# Tuning a minibinder against an SCP2 domain-containing protein

The binder covers a mostly helical surface of an SCP2 domain-containing protein from an Acidimicrobiaceae bacterium, where nonpolar side chains lie among several charged ones. All structures and outcomes here are computed, not measured, with each effect found by comparing modelled interfaces.

Target sequence: MVDFWSEEWFAAVNSSADVLPSIDGLSFSFDVEVSESANGKVRAHGQVTDGRLSAFTAGKFVPEVKGEKADVSFVGKAKRLMPIITGEQPALVAYMLGELKVEGEYQLVVDELVNRGDAVAFETFRADVASATSV

Starting binder: SIEELERRLKAMGIHVSPGIDAKYLLKKAKEALETAKERLKNAEDEDKDAAKKQVEELEEKVKLLKEYIKAREAAENQ

Predicted starting complex, target first:
């Protein structure tokens, strides 16, 4: 187990993504903003390419073209996002509670979560991340 | 109208589209409502007002999703 938001944790999340299915055309950049963490407001960013997560790492999203934003933004408080990471709170339930906010091209994510949320590969990914994460 | 229901759901942070499994989404909203009710039941005095408001918001989300599903089914039967 590795500490949440550490370099080792980001590496573990990226490695866990190998179980995800290929989904042709589901490609987008994203960022994450976590507020009220032990370190205040922290950020990460990454890429989904054909349904598979890669390049997930700490820091602000850095666009190739000045002024561009990540395609999708995930926003929430550390207290409310951690149960999602550990598997105690289903992501879509957290979304309904207003605890996980999805902004930008939200259709790319919300439709996939709603239409495929119980798929075994996504459950395996979530379980692998949860088992790697030290709270 | 379907568009009005979509706007009201979006104002509450919930996005729907023609391709979405709205019944599955409603199921998850009902699960969230039960979570919010449990939190209200267990809330300490300083948290009760916020917990009650969250229940009320989820009751409205569930209501709007039910109306959205009915409106979509009615439109498909024309």
């Amino acid at each position: 187990m590795v500490d949440f938001w550490s370099e080792e944790w980001f590496a573990a999340v990226n490695s866990s993504a190998d179980v995800l299915p290929s989904i042709d055309g589901l490609s987008f950049s994203f960022d994450v903003e976590v507020s009220e963490s032990a370190n205040g407001k922290v950020r990460a960013h990454g890429q989904v390419t054909d349904g598979r997560l890669s390049a997930f790492t700490a820091g602000k999203f850095v666009p190739e073209v000045k002024g561009e934003k990540a395609d999708v933004s995930f926003v929430g408080k550390a207290k409310r996002l951690m149960p999602i990471i550990t598997g105690e709170q289903p992501a879509l339930v957290a979304y309904m509670l207003g605890e996980l906010k999805v902004e930008g091209e939200y259709q790319l994510v919300v439709d996939e979560l709603v239409n495929r949320g119980d798929a075994v590969a996504f459950e395996t990914f979530r379980a692998d991340v949860a088992s790697a994460t030290s709270v | 109208s379907i568009e009005e229901l979509e706007r009201r759901l979006k104002a509450m942070g919930i996005h729907v589209s023609p391709g979405i499994d709205a019944k599955y989404l409603l199921k998850k909203a009902k699960e969230a409502l039960e979570t919010a009710k449990e939190r209200l039941k267990n809330a300490e005095d300083e948290d009760k007002d916020a917990a009650k408001k969250q229940v009320e918001e989820l009751e409205e989300k569930v209501k709007l999703l039910k109306e959205y599903i009915k409106a979509r089914e009615a439109a498909e039967n024309q």

The 78-residue binder has three helices. Its second and third helices lie against the target's Leu92, Val93, Met96 and Leu97, while the loop after its first helix runs past the target's Tyr95, Tyr106, Asp111 and Val114. Every residue numbered 80 or above belongs to the target. Each variant is compared with the parent sequence, meaning the best design so far.

## 1. Leu58 to Val

Changing Leu58 to Val, in the binder's third helix, comes out ahead in the prediction. Leucine rests against the target's Met96, whereas the shorter, branched valine meets neighboring Leu97. The binder's Gln54 also gains contact with Leu97, Lys10 with Tyr106, and His15 with Val110. The smaller side chain may let the helices settle more comfortably. This variant becomes the parent sequence.

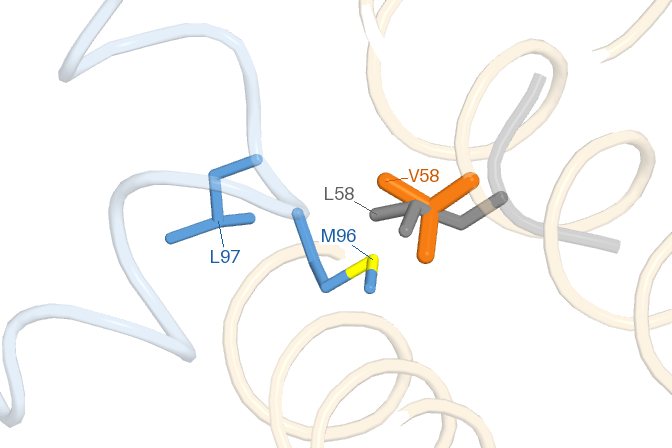
Leu58 to Val beside the target's Met96 and Leu97, with the old side chain gray, the new one orange and target residues blue. These views use one predicted model apiece and draw its polar contacts as dashes; the text goes by what most predictions agree on, which may be fewer bonds.

## 2. Lys10 to Ile

With Lys10 mutated to Ile in the first helix, the prediction is about level with the parent. Isoleucine loses lysine's contact with the target's Tyr106, and the binder's His15 lets go of Val110 and its hydrogen bond to Asp111. These contacts appear dispensable, but with no gain, Lys10 stays.

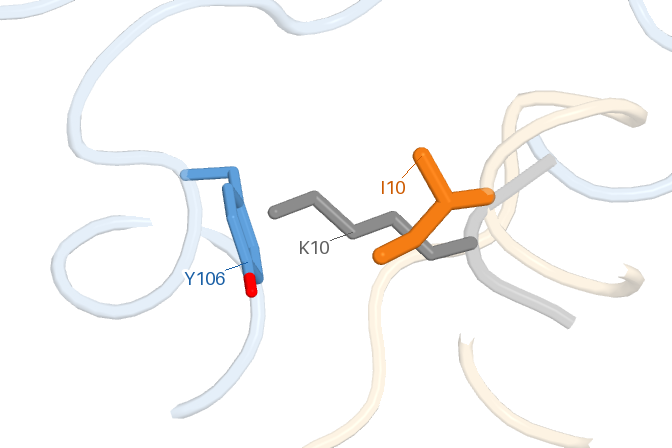
Lys10 to Ile near the target's Tyr106.

## 3. Glu6 to Arg and Ala75 to Glu

Together, Glu6 to Arg in the first helix and Ala75 to Glu in the third come out ahead in the prediction. Neither position touches the target consistently, before or after. In the binder's loop, Ser17 takes over from His15 in hydrogen bonding to the target's Asp111, which Ile20 now touches too. The benefit may be indirect, and it cannot be assigned to either mutation. Both join Val58 in the parent sequence.

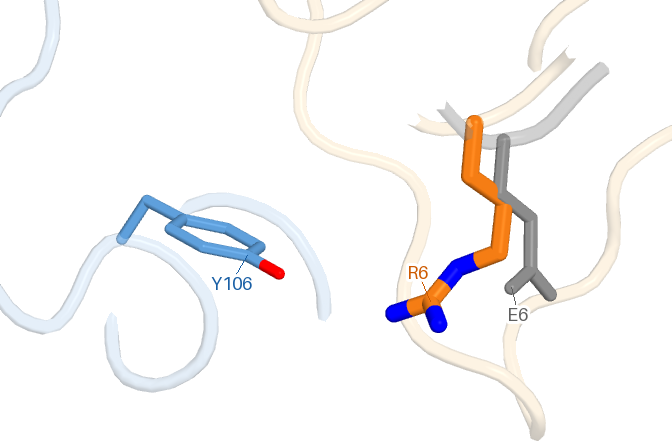
Glu6 to Arg, shown with the target's Tyr106.

## 4. Tyr24 to Asn and Ala32 to Leu

Pairing Tyr24 to Asn with Ala32 to Leu, both in the second helix, puts the variant far behind in the prediction. In the parent, Tyr24 covers the target's Leu92 and Val114 and hydrogen bonds to Asp118, while Ala32 nestles against Met96 and Leu97. The variant cannot be placed reliably on the target. Lost nonpolar cover at 24, crowding at 32, or both could be responsible.

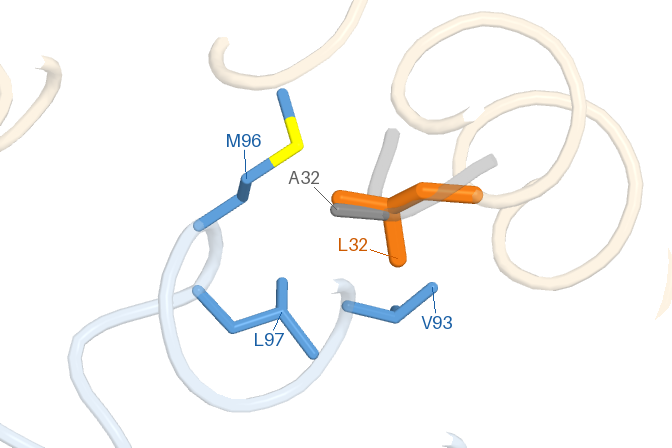
Ala32 to Leu beside the target's Val93, Met96 and Leu97.

## 5. Ile14 to Glu and Ala32 to Met

A variant carrying Ile14 to Glu and Ala32 to Met falls far behind in the prediction, with no trustworthy binding arrangement. Ile14, in the binder's loop, normally leans on the target's Tyr95 and Met96. The pair therefore brings both a charge and extra bulk to the surroundings of Met96, and this variant alone cannot separate their effects.

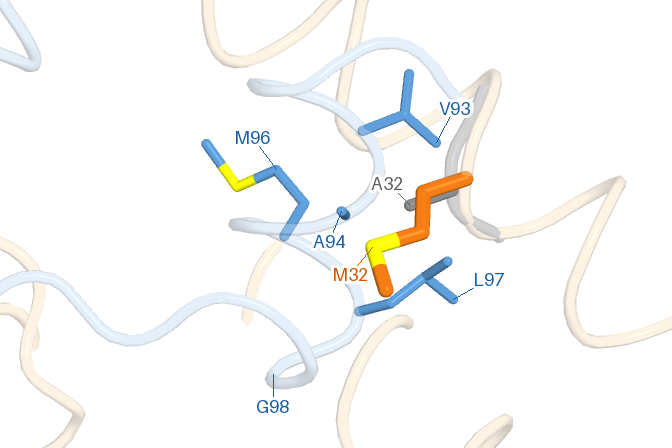
Ala32 to Met, overlaid on the parent's pose, beside the target's Val93, Ala94, Met96, Leu97 and Gly98.

## 6. Ala32 to Glu

On its own, Ala32 to Glu comes out far behind in the prediction, and the binder's placement becomes uncertain. Alanine offers only a methyl group to the target's Met96 and Leu97. Glutamate probably needs more room, and its charge would be poorly solvated against these nonpolar side chains.

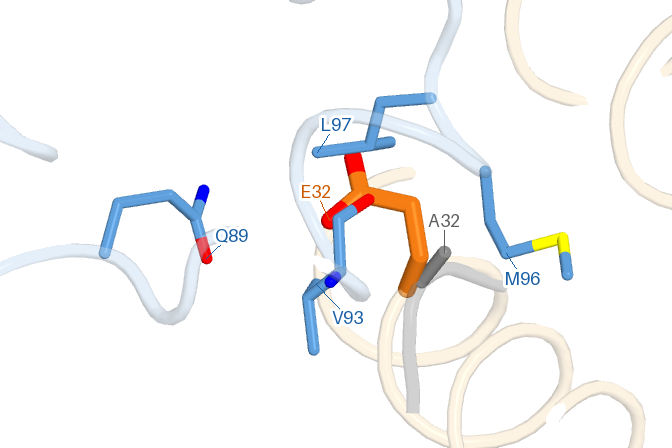
Ala32 to Glu, overlaid on the parent's pose, with the target's Gln89, Val93, Met96 and Leu97.

## 7. Lys61 to Tyr

The prediction puts Lys61 to Tyr, in the third helix, behind the parent. Like lysine, tyrosine hydrogen bonds to the backbone of the target's Met96, and it adds close packing with that residue. However, the binder's Ala29 loses touch with Met96, Leu25 with Val114, and Ile20 with Asp111. The rigid ring may make its contact by displacing others.

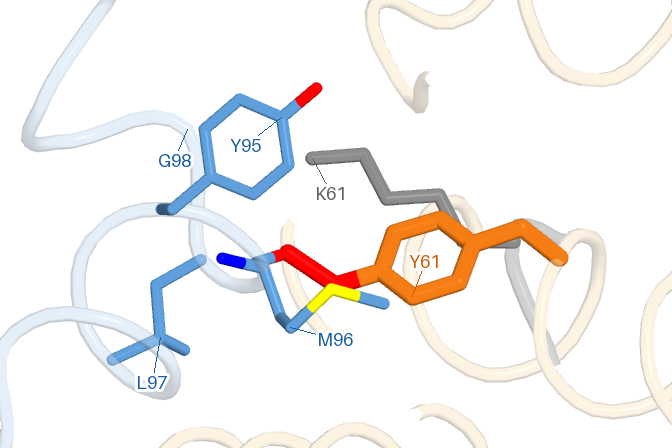
Lys61 to Tyr beside the target's Tyr95, Met96, Leu97 and Gly98.

## 8. Ala32 to Arg

Mutating Ala32 to Arg leaves the variant far behind in the prediction. Alanine's fit against the target's Met96 and Leu97 gives way to a complex that cannot be modelled with confidence. Since either charge does this, the likely trouble is a long, polar side chain in a tight, nonpolar spot.

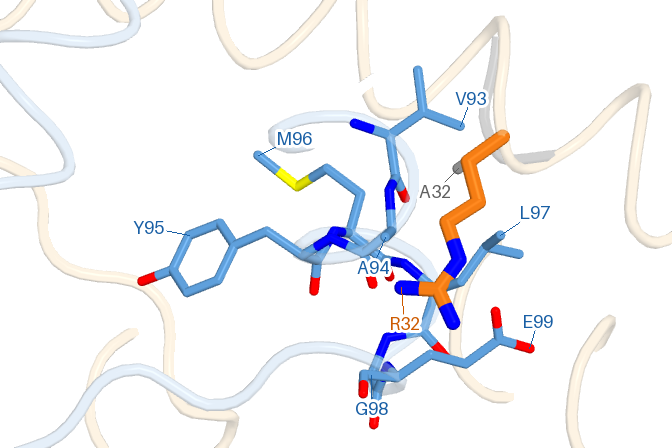
Ala32 to Arg, overlaid on the parent's pose, beside target residues Val93 through Glu99.

## 9. Ser1 to Gly and Tyr24 to Ile

Ser1 to Gly combined with Tyr24 to Ile roughly ties with the parent in the prediction. The binder's first residue has no lasting target contact in either form. Ile24 keeps tyrosine's contact with the target's Val114 but gives up Leu92 and the hydrogen bond to Asp118, apparently at little cost. The parent sequence is unchanged.

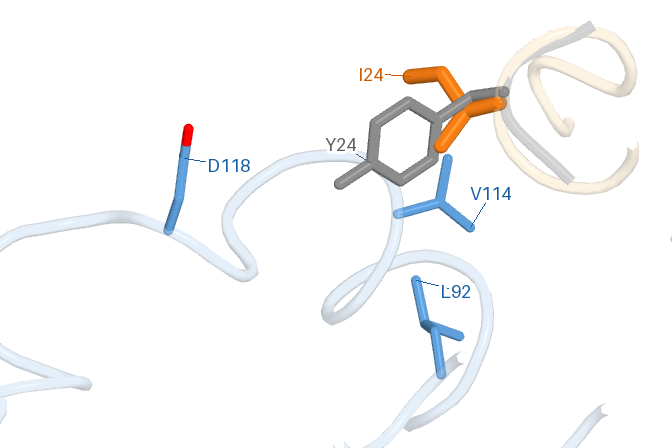
Tyr24 to Ile with the target's Leu92, Val114 and Asp118.

## 10. Tyr24 to Val

Tyr24 to Val alone also comes out about even in the prediction. Valine, like isoleucine, retains only the contact with the target's Val114. A modest nonpolar side chain seems sufficient here, and the bond to Asp118 may be worth little because water can satisfy that carboxylate instead. Tyr24 remains in the parent.

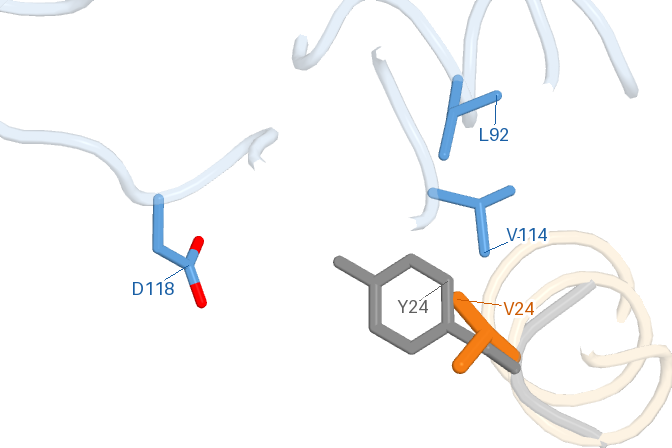
Tyr24 to Val with the target's Leu92, Val114 and Asp118.

## 11. Ser17 to Pro and Arg39 to Lys

Ser17 to Pro in the loop, with Arg39 to Lys in the second helix, lands behind in the prediction. Proline touches the target's Gln107, Val110 and Asp111, and the binder's Ile20 gains Val110, but serine's hydrogen bond to Asp111 is gone. Lys39, like arginine, forms a salt bridge with Glu99 while sitting near the like-charged Arg80. The lost bond or a stiffer loop could explain the result, though lysine may share the blame.

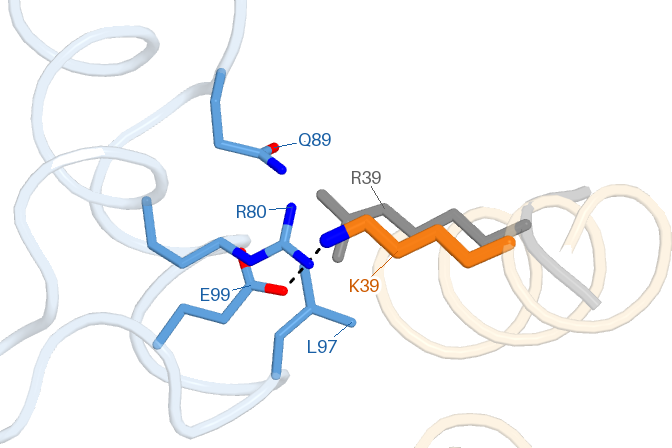
Arg39 to Lys among the target's Arg80, Gln89, Leu97 and Glu99.

## 12. Ser17 to Tyr

Replacing Ser17 with Tyr comes out behind in the prediction. Tyrosine preserves a hydrogen bond to the target's Asp111 and adds packing against Tyr106, Gln107 and Asp111. Meanwhile, the binder's Ile20 parts from Asp111, Glu31 from Val93, and Tyr24 from its bond to Asp118. Keeping the hydrogen bond is evidently not enough, and serine's compactness may matter too.

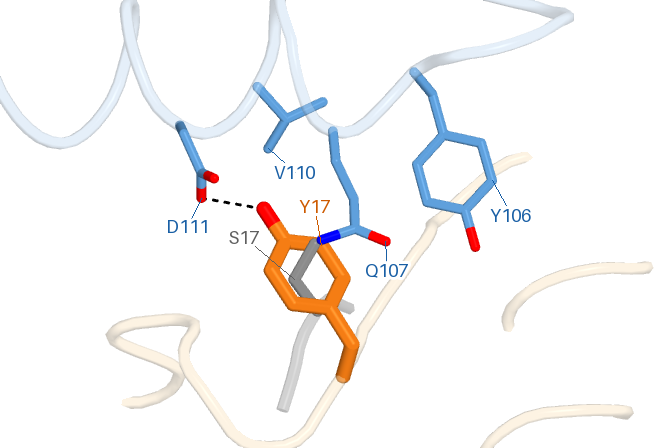
Ser17 to Tyr beside the target's Tyr106, Gln107, Val110 and Asp111.

## 13. Ala32 to Ser

In the prediction, Ala32 to Ser finishes behind the parent, though by less than the bulkier replacements. Serine still meets the target's Met96 and Leu97. Farther away, the binder's Ile20 trades Val114 for Tyr106, and the hydrogen bonds from Ser17 to Asp111 and Tyr24 to Asp118 disappear. A small side chain seems to preserve the docking, but a hydroxyl probably suits this greasy spot less well than a plain methyl.

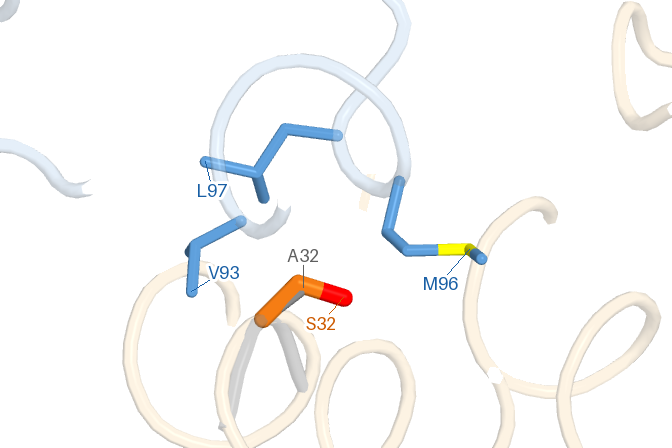
Ala32 to Ser beside the target's Val93, Met96 and Leu97.

## 14. Asp21 to Met and Leu25 to Glu

The combination of Asp21 to Met in the loop and Leu25 to Glu in the second helix comes out behind in the prediction. Asp21 only grazes the target's Val114, and methionine finds no regular partner. Leu25 spans Met96 and Val114, whereas glutamate keeps only Met96. The binder's Ile20 and Tyr24 also leave Val114, and Tyr24 loses its bond to Asp118. A charge in this nonpolar cluster is a plausible cause, although neither mutation is tested alone.

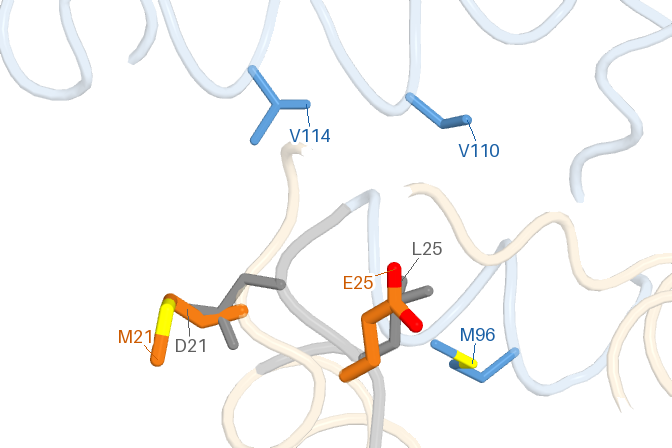
Leu25 to Glu and Asp21 to Met with the target's Met96, Val110 and Val114.

## 15. Ile14 to Glu

By itself, Ile14 to Glu falls behind in the prediction. Glutamate still lies against the target's Tyr95 and Met96, but the binder's Leu65 loses contact with Met96. A carboxylate is probably a poor substitute for hydrocarbon here. The setback is smaller than in variant 5, suggesting that methionine at position 32 adds to the damage there.

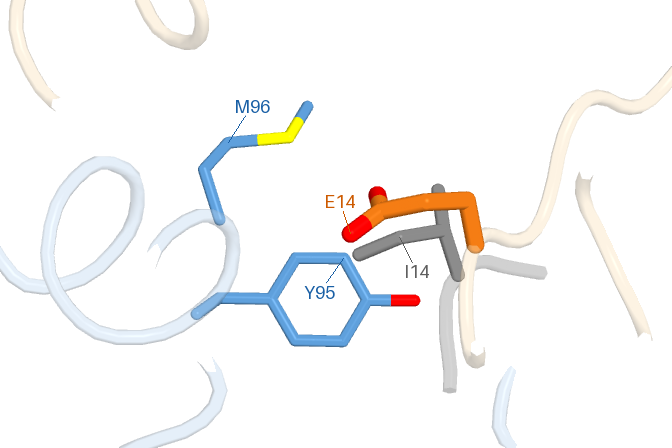
Ile14 to Glu against the target's Tyr95 and Met96.

## 16. Gly13 to Asp and Lys28 to Glu

Gly13 to Asp in the loop and Lys28 to Glu in the second helix jointly come out behind in the prediction. Asp13 keeps the backbone hydrogen bond to the target's Tyr95 and adds a salt bridge with Lys101, while Glu28 touches Leu92 as lysine does. The binder's Ile20 gains Val110, but Glu31 leaves Val93 and the bonds to Asp111 and Asp118 vanish. The new salt bridge does not secure a gain, and which mutation costs more is unresolved.

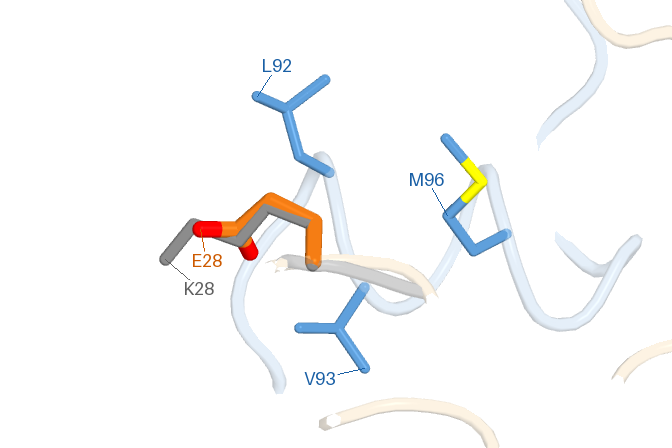
Lys28 to Glu near the target's Leu92, Val93 and Met96.

## 17. Glu31 to Leu

Glu31 to Leu, in the second helix, comes out neither ahead nor behind in the prediction. Both side chains rest on the target's Val93, and other contacts are unchanged. Glutamate's hydrocarbon stem may already supply what this contact needs, so the parent keeps it.

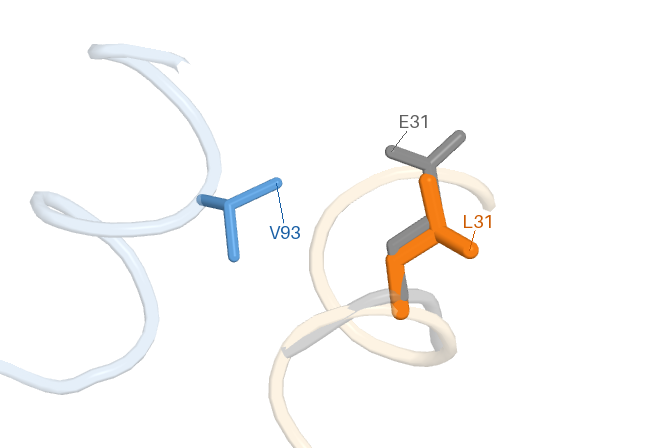
Glu31 to Leu next to the target's Val93.

## 18. Glu31 to Arg and Arg39 to Tyr

With Glu31 to Arg and Arg39 to Tyr together, the variant ends up far behind in the prediction and has no dependable position on the target. Tyrosine cannot reproduce Arg39's salt bridge with the target's Glu99, and Arg31 reverses the charge beside Val93. Either mutation, or the combination, could be the cause.

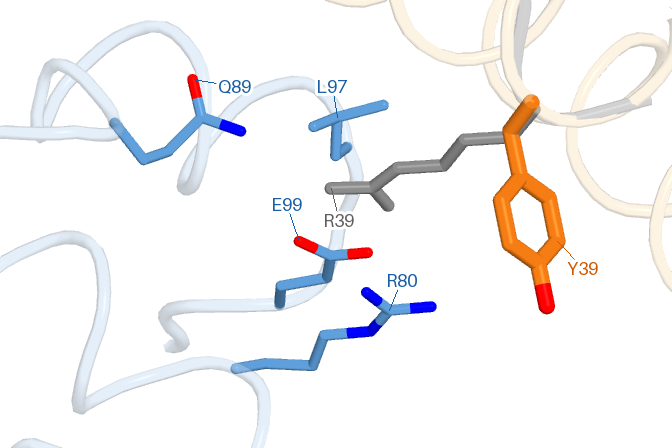
Arg39 to Tyr, overlaid on the parent's pose, with the target's Arg80, Gln89, Leu97 and Glu99.

## The resulting design and what the target wants

The best design is variant 3, which carries Leu58 to Val, Glu6 to Arg and Ala75 to Glu. It comes out far ahead of the starting binder in the prediction, and its interface is modelled with confidence.

Final binder: SIEELRRRLKAMGIHVSPGIDAKYLLKKAKEALETAKERLKNAEDEDKDAAKKQVEEVEEKVKLLKEYIKAREAEENQ

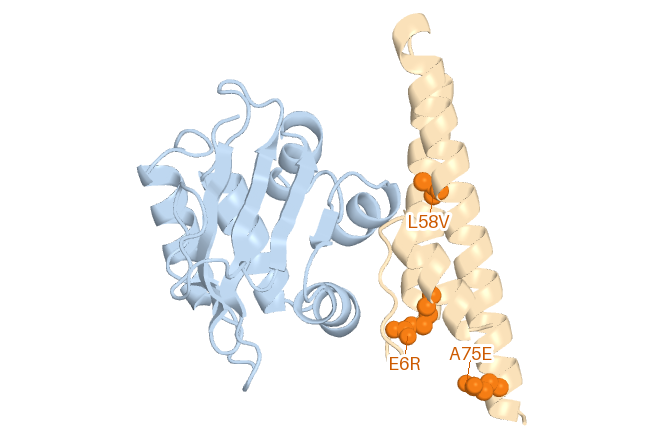
The whole final complex, with the target pale blue, the binder pale orange and side chains that differ from the start as orange spheres.

The predictions favor a close, nonpolar fit around the target's Met96 and Leu97. Binder position 32 appears the most demanding, with alanine preferred over every alternative tried. Valine is favored over leucine at 58 and isoleucine over glutamate at 14. Leucine at 25, bridging Met96 and Val114, also looks worth keeping, though that evidence comes from a paired mutation.

Around this core, the predictions favor a small hydrogen-bonding serine at 17 facing the target's Asp111, and lysine over tyrosine at 61 beside the Met96 backbone. Arg39 opposite Glu99 is a reasonable choice, although it is never changed alone. There is more freedom at 24, where tyrosine, isoleucine or valine can cover Val114, and at 10 and 31, which each tolerate a nonpolar replacement.

The predictions argue against bulk or polarity at 32, acidic side chains within the nonpolar core, and aromatic rings at 17 or 61 that add local contacts while others are lost across the interface.